The binder, an antibody Fv, covers a mostly helical patch of a NIL domain-containing protein, where phenylalanines and alanines lie among charged glutamate, lysine and arginine side chains.

Target sequence: MEKGMKLKVRKELDGRQQSNIIKLKGSLISKGYTEIIHILDQDDEFHINSFDIEMGTAGEVQEFITAFIAREQLEDSISIFK

Starting design: VH: QVQLQESGPGLVKPSETLSLTCTVSGFSVSDYELHWVRQAPGKGLEWLGVIDPDGVTKYNTPFTSRLTISVDTSKNQFSLKLSSVTAADTAVYYCARADDFVIDHWGQGTLVTVSS VL: EIVLTQSPDFQSVTPKEKVTITCRASQSVYSYLHWYQQKPDQSPKLLIKHASKLASGIPSRFSGSGSGTDFTLTINSLEAEDAATYYCQQSLKRPLTFGQGTKLEIK

This is the structural model for those sequences.
Amino acid sequence: MEKGMKLKVRKELDGRQQSNIIKLKGSLISKGYTEIIHILDQDDEFHINSFDIEMGTAGEVQEFITAFIAREQLEDSISIFK
Amino acid sequence: QVQLQESGPGLVKPSETLSLTCTVSGFSVSDYELHWVRQAPGKGLEWLGVIDPDGVTKYNTPFTSRLTISVDTSKNQFSLKLSSVTAADTAVYYCARADDFVIDHWGQGTLVTVSS
Amino acid sequence: EIVLTQSPDFQSVTPKEKVTITCRASQSVYSYLHWYQQKPDQSPKLLIKHASKLASGIPSRFSGSGSGTDFTLTINSLEAEDAATYYCQQSLKRPLTFGQGTKLEIK
Repeated sequence: MEKGMKLKVRKELDGRQQSNIIKLKGSLISKGYTEIIHILDQDDEFHINSFDIEMGTAGEVQEFITAFIAREQLEDSISIFK
Repeated sequence: QVQLQESGPGLVKPSETLSLTCTVSGFSVSDYELHWVRQAPGKGLEWLGVIDPDGVTKYNTPFTSRLTISVDTSKNQFSLKLSSVTAADTAVYYCARADDFVIDHWGQGTLVTVSS
Repeated sequence: EIVLTQSPDFQSVTPKEKVTITCRASQSVYSYLHWYQQKPDQSPKLLIKHASKLASGIPSRFSGSGSGTDFTLTINSLEAEDAATYYCQQSLKRPLTFGQGTKLEIK
């Protein structure tokens, strides 16, 4: 059984932010949490990155994303969208 | 097998630069976070800094003005330079590898004594 | 900076007894807390990663538990070779920090 997760990502990013967001998304795939991430337009400031995860891993995935955002100081550029 | 080995002078004079090299095998220095950690005699572990696969460094606050971590991908090595050393910098220095937020392999450690 | 406080600083123990070492973080580190064993004149060795996951090659008498701010390392039946200093370490935020260490000795 799968659960949809969404990340809200700022359209305007500096090079550091863009590089680290690419690394975060690549890590989600390489760790096997998801297979594909869809990018959806939301408004003038943000995209939504949407992907499915296995229901039993939702806590682990949320914790990984939260830790990555904190460690790389990405709070202004990306967040988990409920 | 994954191995890390520190090398460099064991004795450094005060005010000079401590310079160490970590030679690794079983993995590429370009694929992992690479850390330096030290331990003063009889004391605990102190994190010095890291260099990530993109070449970005982060240093612990007390060392930001004195510490340089660098990588030589052609030799599969990374290094530490600590300038303006004092007796307080006498310690065993460890290089280490991290994967997915976890330091999973450590070098053997090398004692560096700062002697006046 | 996230401060990790271990208890006790030192403990003298009898073989085959159960040993518990605690680590308290000054703010939540979720499960990004790891345990290392350091024997005299040796480098640290990873015992437990992510609070409760046993590292490869580590005997099952070692276990870890906890999340957030309060963590425990347990040795269920102490062996003489377990005489060492044990460190917790958090990897949630830079700078990476270690607890002050807990030294175990054999009676």

Numbering runs sequentially along each chain. Binder residues are marked heavy or light, and all others belong to the target. Every structure and outcome here comes from a prediction of the interface, with no affinity measured.

In the starting model, heavy F101 rests against target F64, A67, F68 and R71, while CDR-L1 covers E63, T66 and A67. Heavy E33, D52 and D100 form salt bridges with target R71, K23 and K31, respectively. This design is the first lead, and each mutant is built on and compared with the current lead.

What happens with light K93R and R94F in CDR-L3, where the lysine grazes A70 and the arginine pairs with E72 while lying against the like-charged R71? The mutant underperforms in silico, and the lead stays. No reliable pose emerges, so contacts cannot explain the loss.

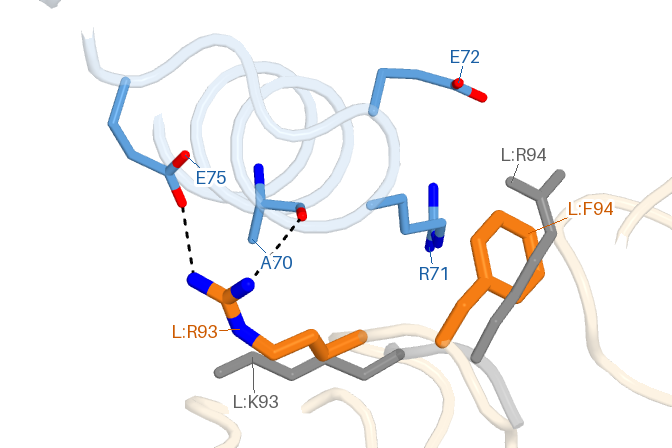
Light R94F and K93R near target A70, R71, E72 and E75, with old side chains gray, new ones orange and target residues blue. These views use one predicted model apiece and draw its polar contacts as dashes; the discussion ignores those that don't recur across predictions.

Light Y32 in CDR-L1 lies against E63 and A67. How does light Y32R fare alongside light R94N, which replaces the partner of E72? Predicted binding is reduced, and neither mutation is kept. The binder cannot be placed with confidence, though a charged arginine may be a poor cover for the methyl group of A67.

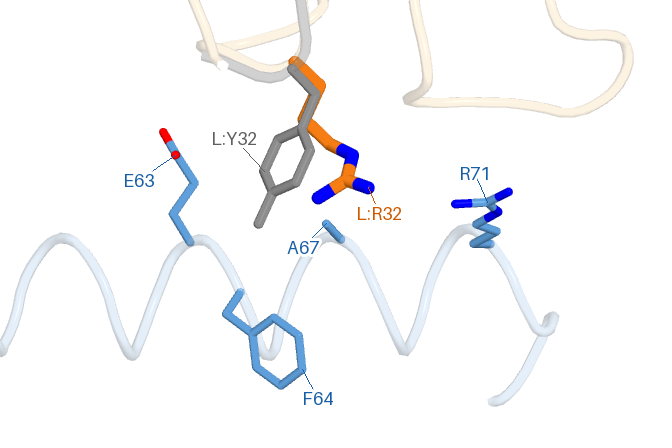
Light Y32R, laid onto the earlier design's pose, with target E63, F64, A67 and R71.

What if light R94F, replacing the arginine beside R71 and E72, comes with light Y30L, at a CDR-L1 tyrosine touching E63 and T66? This pair comes out ahead in the prediction and becomes the current lead. Light L30 keeps the same neighbors, and light F94 lies against R71, plausibly easing repulsion between positive charges. Heavy K58 takes over the salt bridge to E72, and the backbone of light S91 hydrogen bonds to R71, although heavy E33 loses its bridge. Either mutation could account for the gain.

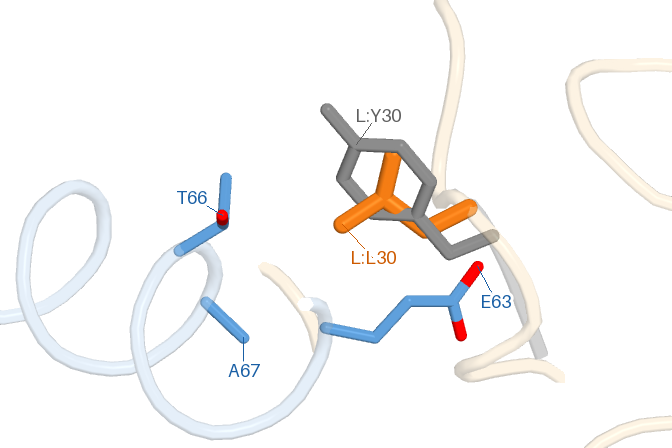
Light Y30L beside target E63, T66 and A67.

Light S31 hydrogen bonds to E63 through backbone and side chain, while light Y32 covers E63 and A67 and now bonds to the F64 backbone. What do light S31R and Y32F do? They reduce predicted binding sharply and are dropped. There is no dependable pose, but both remove a hydroxyl, so lost hydrogen bonding is a reasonable suspect.

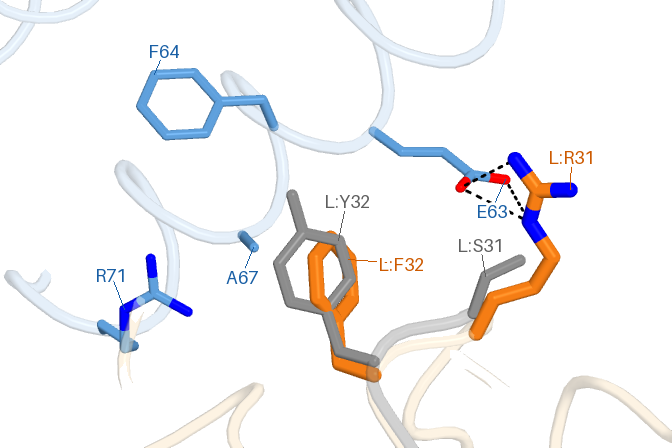
Light Y32F and S31R with target E63, F64, A67 and R71.

And if that tyrosine changes through light Y32L, while light K93R replaces a lysine that only brushes A70 and R71? The mutant outperforms the current lead in silico and replaces it. Light L32 hardly reaches E63 or A67, but light R93 settles against A70 and forms a salt bridge with E75 in a target loop, which may outweigh the lost packing. The lead now carries both mutations of the first mutant, a sign that context matters.

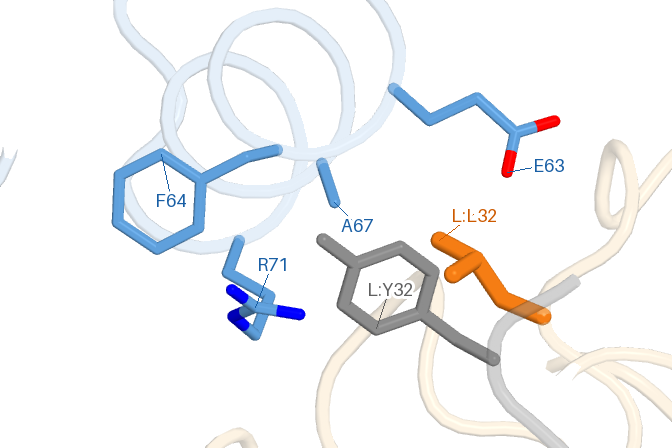
Light Y32L near target E63, F64, A67 and R71.

Light K53 in CDR-L2 has no lasting target contact, and light F94 rests on R71. Where do light K53I and F94R leave the design? Behind in the prediction, so the lead holds. The arginine bridges to E72 and hydrogen bonds to the R71 backbone. These polar links may be worth less than a ring against R71, though an indirect effect of light K53I cannot be excluded.

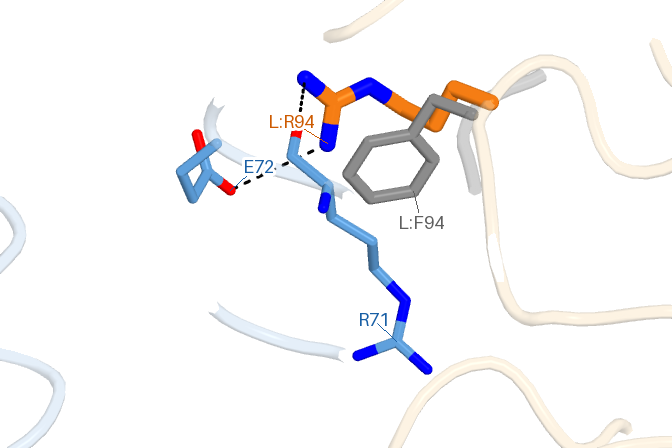
Light F94R beside target R71 and E72.

Heavy D100 in CDR-H3 pairs with K31 and touches F64, and light S31 holds E63. What follows from heavy D100S with light S31N? Predicted binding is greatly reduced, and both are discarded. The pose is uncertain, but serine cannot replace the charge facing K31, and asparagine may not match the bonding geometry of light S31.

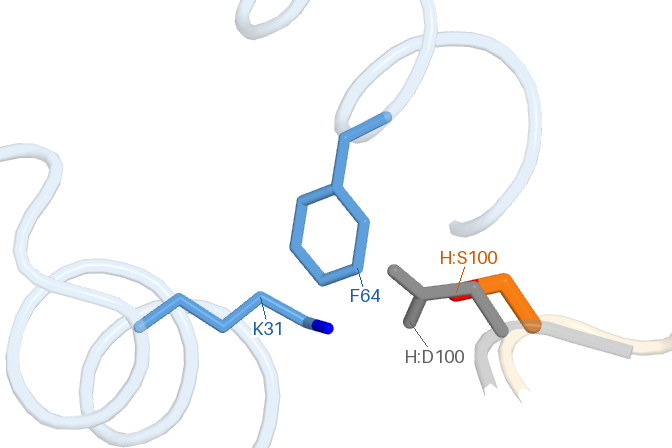
Heavy D100S with target K31 and F64.

How about heavy F101T and light L92V, where the phenylalanine now leans on R71 and the leucine covers A67 and A70? This mutant underperforms in silico and is set aside. Heavy T101 still meets R71, while light V92 keeps A67 but loses A70. The shorter side chains probably cover the helix less fully.

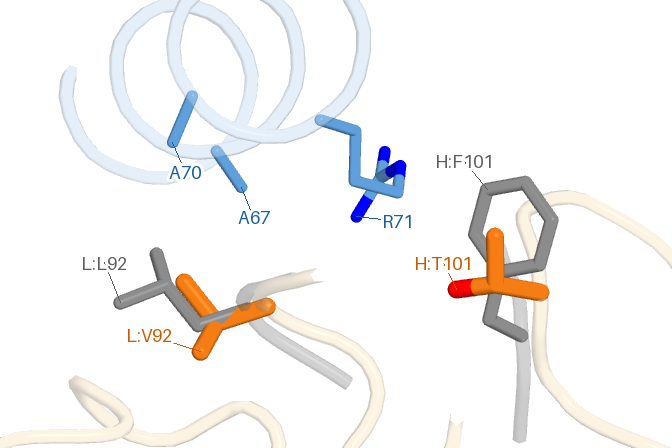
Light L92V and heavy F101T near target A67, A70 and R71.

Starting from those same contacts with R71, A67 and A70, what do heavy F101Y and light L92F bring? Predicted binding is improved, and both pass into the current lead. Heavy Y101 stays on R71, and light F92 spreads across T66, A67 and A70. Small alanines leave room for a broad ring to approach a helix, which may explain the gain, although the tyrosine could contribute too.

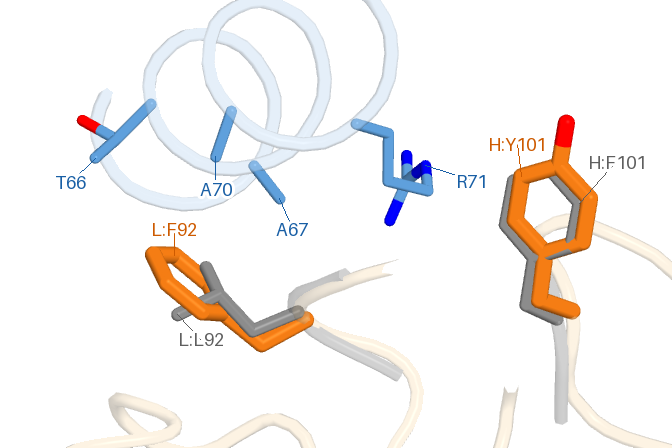
Light L92F and heavy F101Y with target T66, A67, A70 and R71.

With light S31 bonded to E63 and light F94 against R71, what is the effect of light S31R plus F94Q? The mutant comes out far behind in the prediction, leaving the lead in place. Light R31 does form a salt bridge with E63, but light Q94 scarcely meets R71. The new charge pair apparently cannot make up for the lost hydrogen bonds and aromatic packing together.

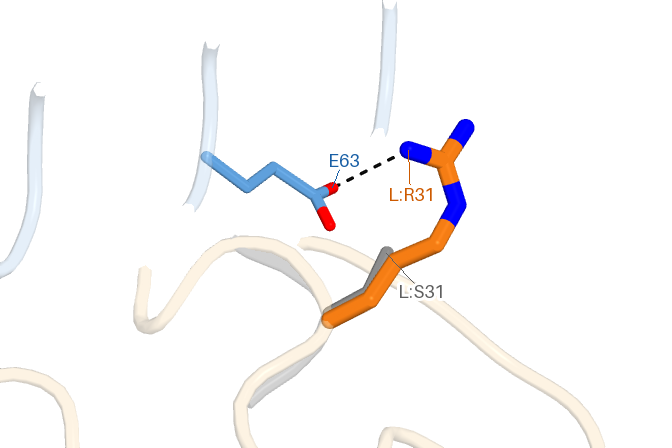
Light S31R beside target E63.

Light L30 touches E63 and T66, and light F94 touches R71. How do light L30Y and F94Y compare? They underperform by a wide margin in silico and are not retained. Both tyrosines keep the same partners, and heavy D100 gains contact with F64, so the contacts offer no clear explanation.

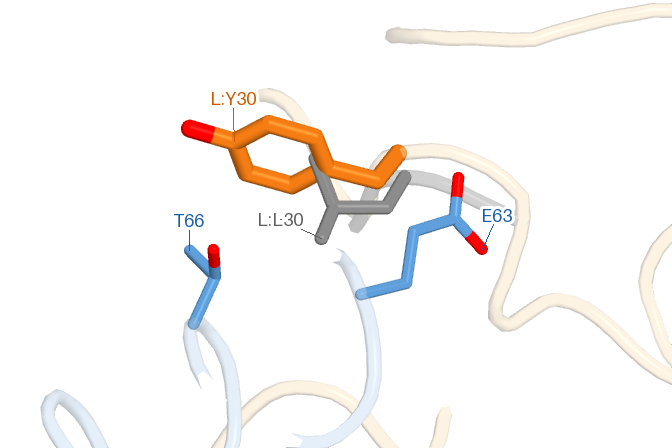
Light L30Y near target E63 and T66.

What comes of heavy Y101A and light S31L, which replace a ring on R71 and the serine bonded to E63? Predicted binding falls steeply, and the lead stands. Heavy A101 only skims R71, and light L31 touches E63 without hydrogen bonding. Light L30 also loses E63, and light F92 loses T66. These losses seem to outweigh new contacts from heavy D99 to K31, heavy D100 to F64 and light L32 to A67.

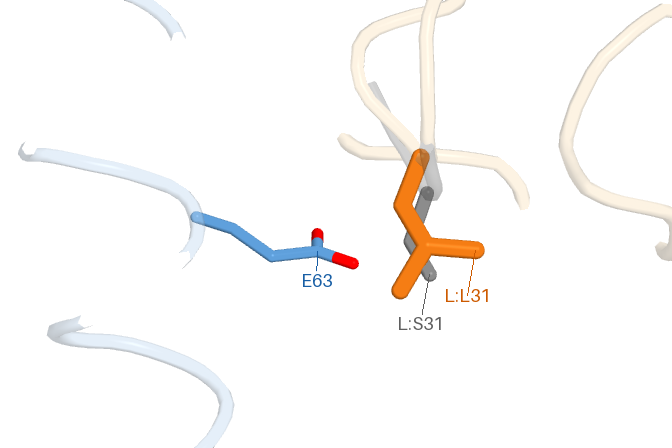
Light S31L with target E63.

Light L32 makes only glancing contact with E63 and A67, and light L96 in CDR-L3 has no steady target partner. What about light L32Y with L96E? The pair comes out ahead in the prediction and gives a new lead. The tyrosine rests on E63 and A67, and the glutamate forms a salt bridge with R71. Heavy E33 regains its own bridge to R71, and heavy Y101 reaches F64. Fuller packing and better charge pairing may both contribute.

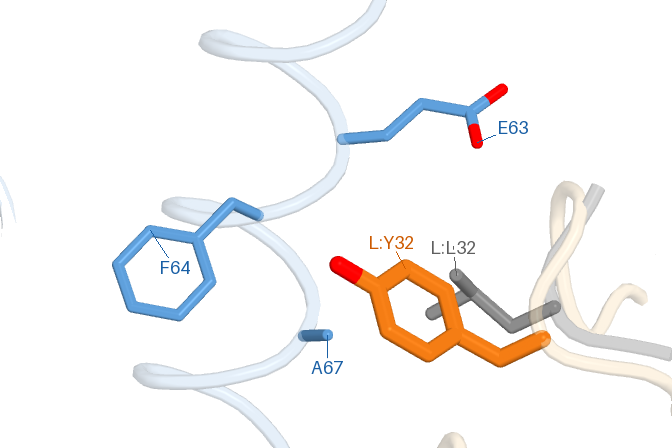
Light L32Y beside target E63, F64 and A67.

Heavy Y101 now spans F64 and R71, while light L30 covers E63 and T66. How does the design respond to heavy Y101D and light L30Y? Predicted binding is much reduced, and neither is carried forward. The aspartate touches R71 and bridges to it but gives up F64, while light Y30 keeps the leucine's partners. With acids already around R71, another may be worth less than a ring, though light L30Y also appeared in an earlier large loss.

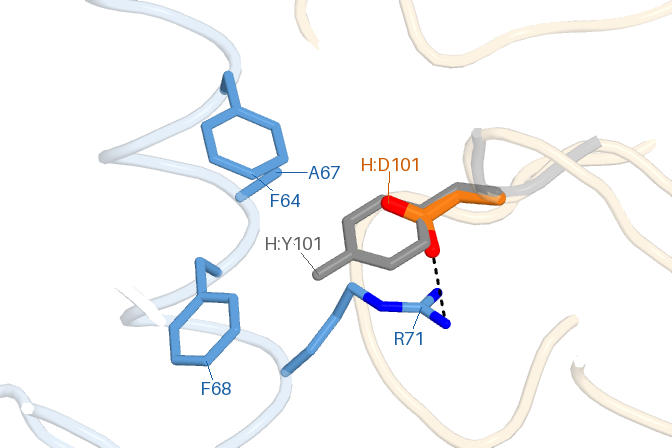
Heavy Y101D near target F64, A67, F68 and R71.

What if heavy Y101L replaces that ring on F64 and R71, and light R93K replaces the arginine paired with E75? The mutant falls far behind in silico, and the lead is retained. Heavy L101 keeps only R71, and light K93 merely brushes A70 and R71, with no bridge to E75. Preserving hydrophobicity and charge appears insufficient when shape and reach change.

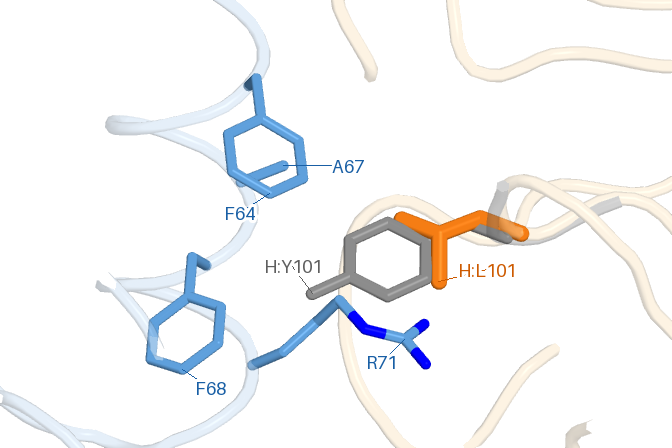
Heavy Y101L with target F64, A67, F68 and R71.

The best design overall carries heavy F101Y and light Y30L, L92F, K93R, R94F and L96E. It comes out far ahead of the start in the prediction, with a confidently modelled interface.

Final design: VH: QVQLQESGPGLVKPSETLSLTCTVSGFSVSDYELHWVRQAPGKGLEWLGVIDPDGVTKYNTPFTSRLTISVDTSKNQFSLKLSSVTAADTAVYYCARADDYVIDHWGQGTLVTVSS VL: EIVLTQSPDFQSVTPKEKVTITCRASQSVLSYLHWYQQKPDQSPKLLIKHASKLASGIPSRFSGSGSGTDFTLTINSLEAEDAATYYCQQSFRFPETFGQGTKLEIK

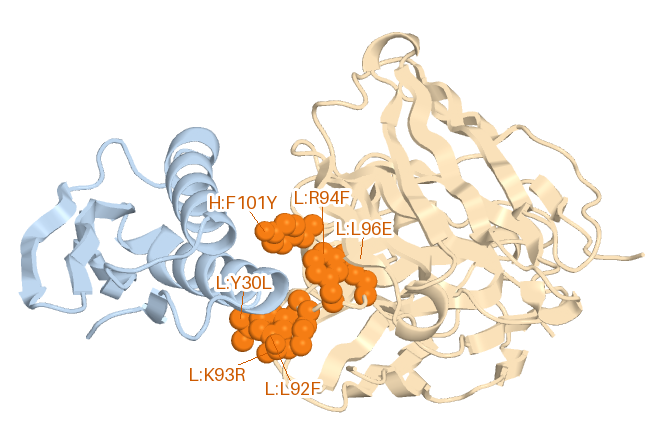
The whole final complex, with the target pale blue, the binder pale orange and side chains that differ from the start as orange spheres.

The predictions favor a binder that surrounds target R71 with rings and acids: tyrosine at heavy 101, phenylalanine at light 94, and glutamates at heavy 33 and light 96. Along the helical stretch from E63 to A70, they favor leucine at light 30, a small hydrogen-bonding serine at light 31, tyrosine at light 32 and phenylalanine at light 92. Complementary charges complete the modelled site, with heavy D52 and heavy D54 facing K23, heavy D100 facing K31, heavy K58 facing E72 and light R93 facing E75.

Because the mutations come in pairs, each single-position preference is an inference. With that caution, the predictions argue against a larger residue at light 31, a nonaromatic one at heavy 101, a smaller one at light 92, a more polar one at light 94, or loss of the acid at heavy 100. They also discourage giving up aromatic packing or existing hydrogen bonds just to add a salt bridge.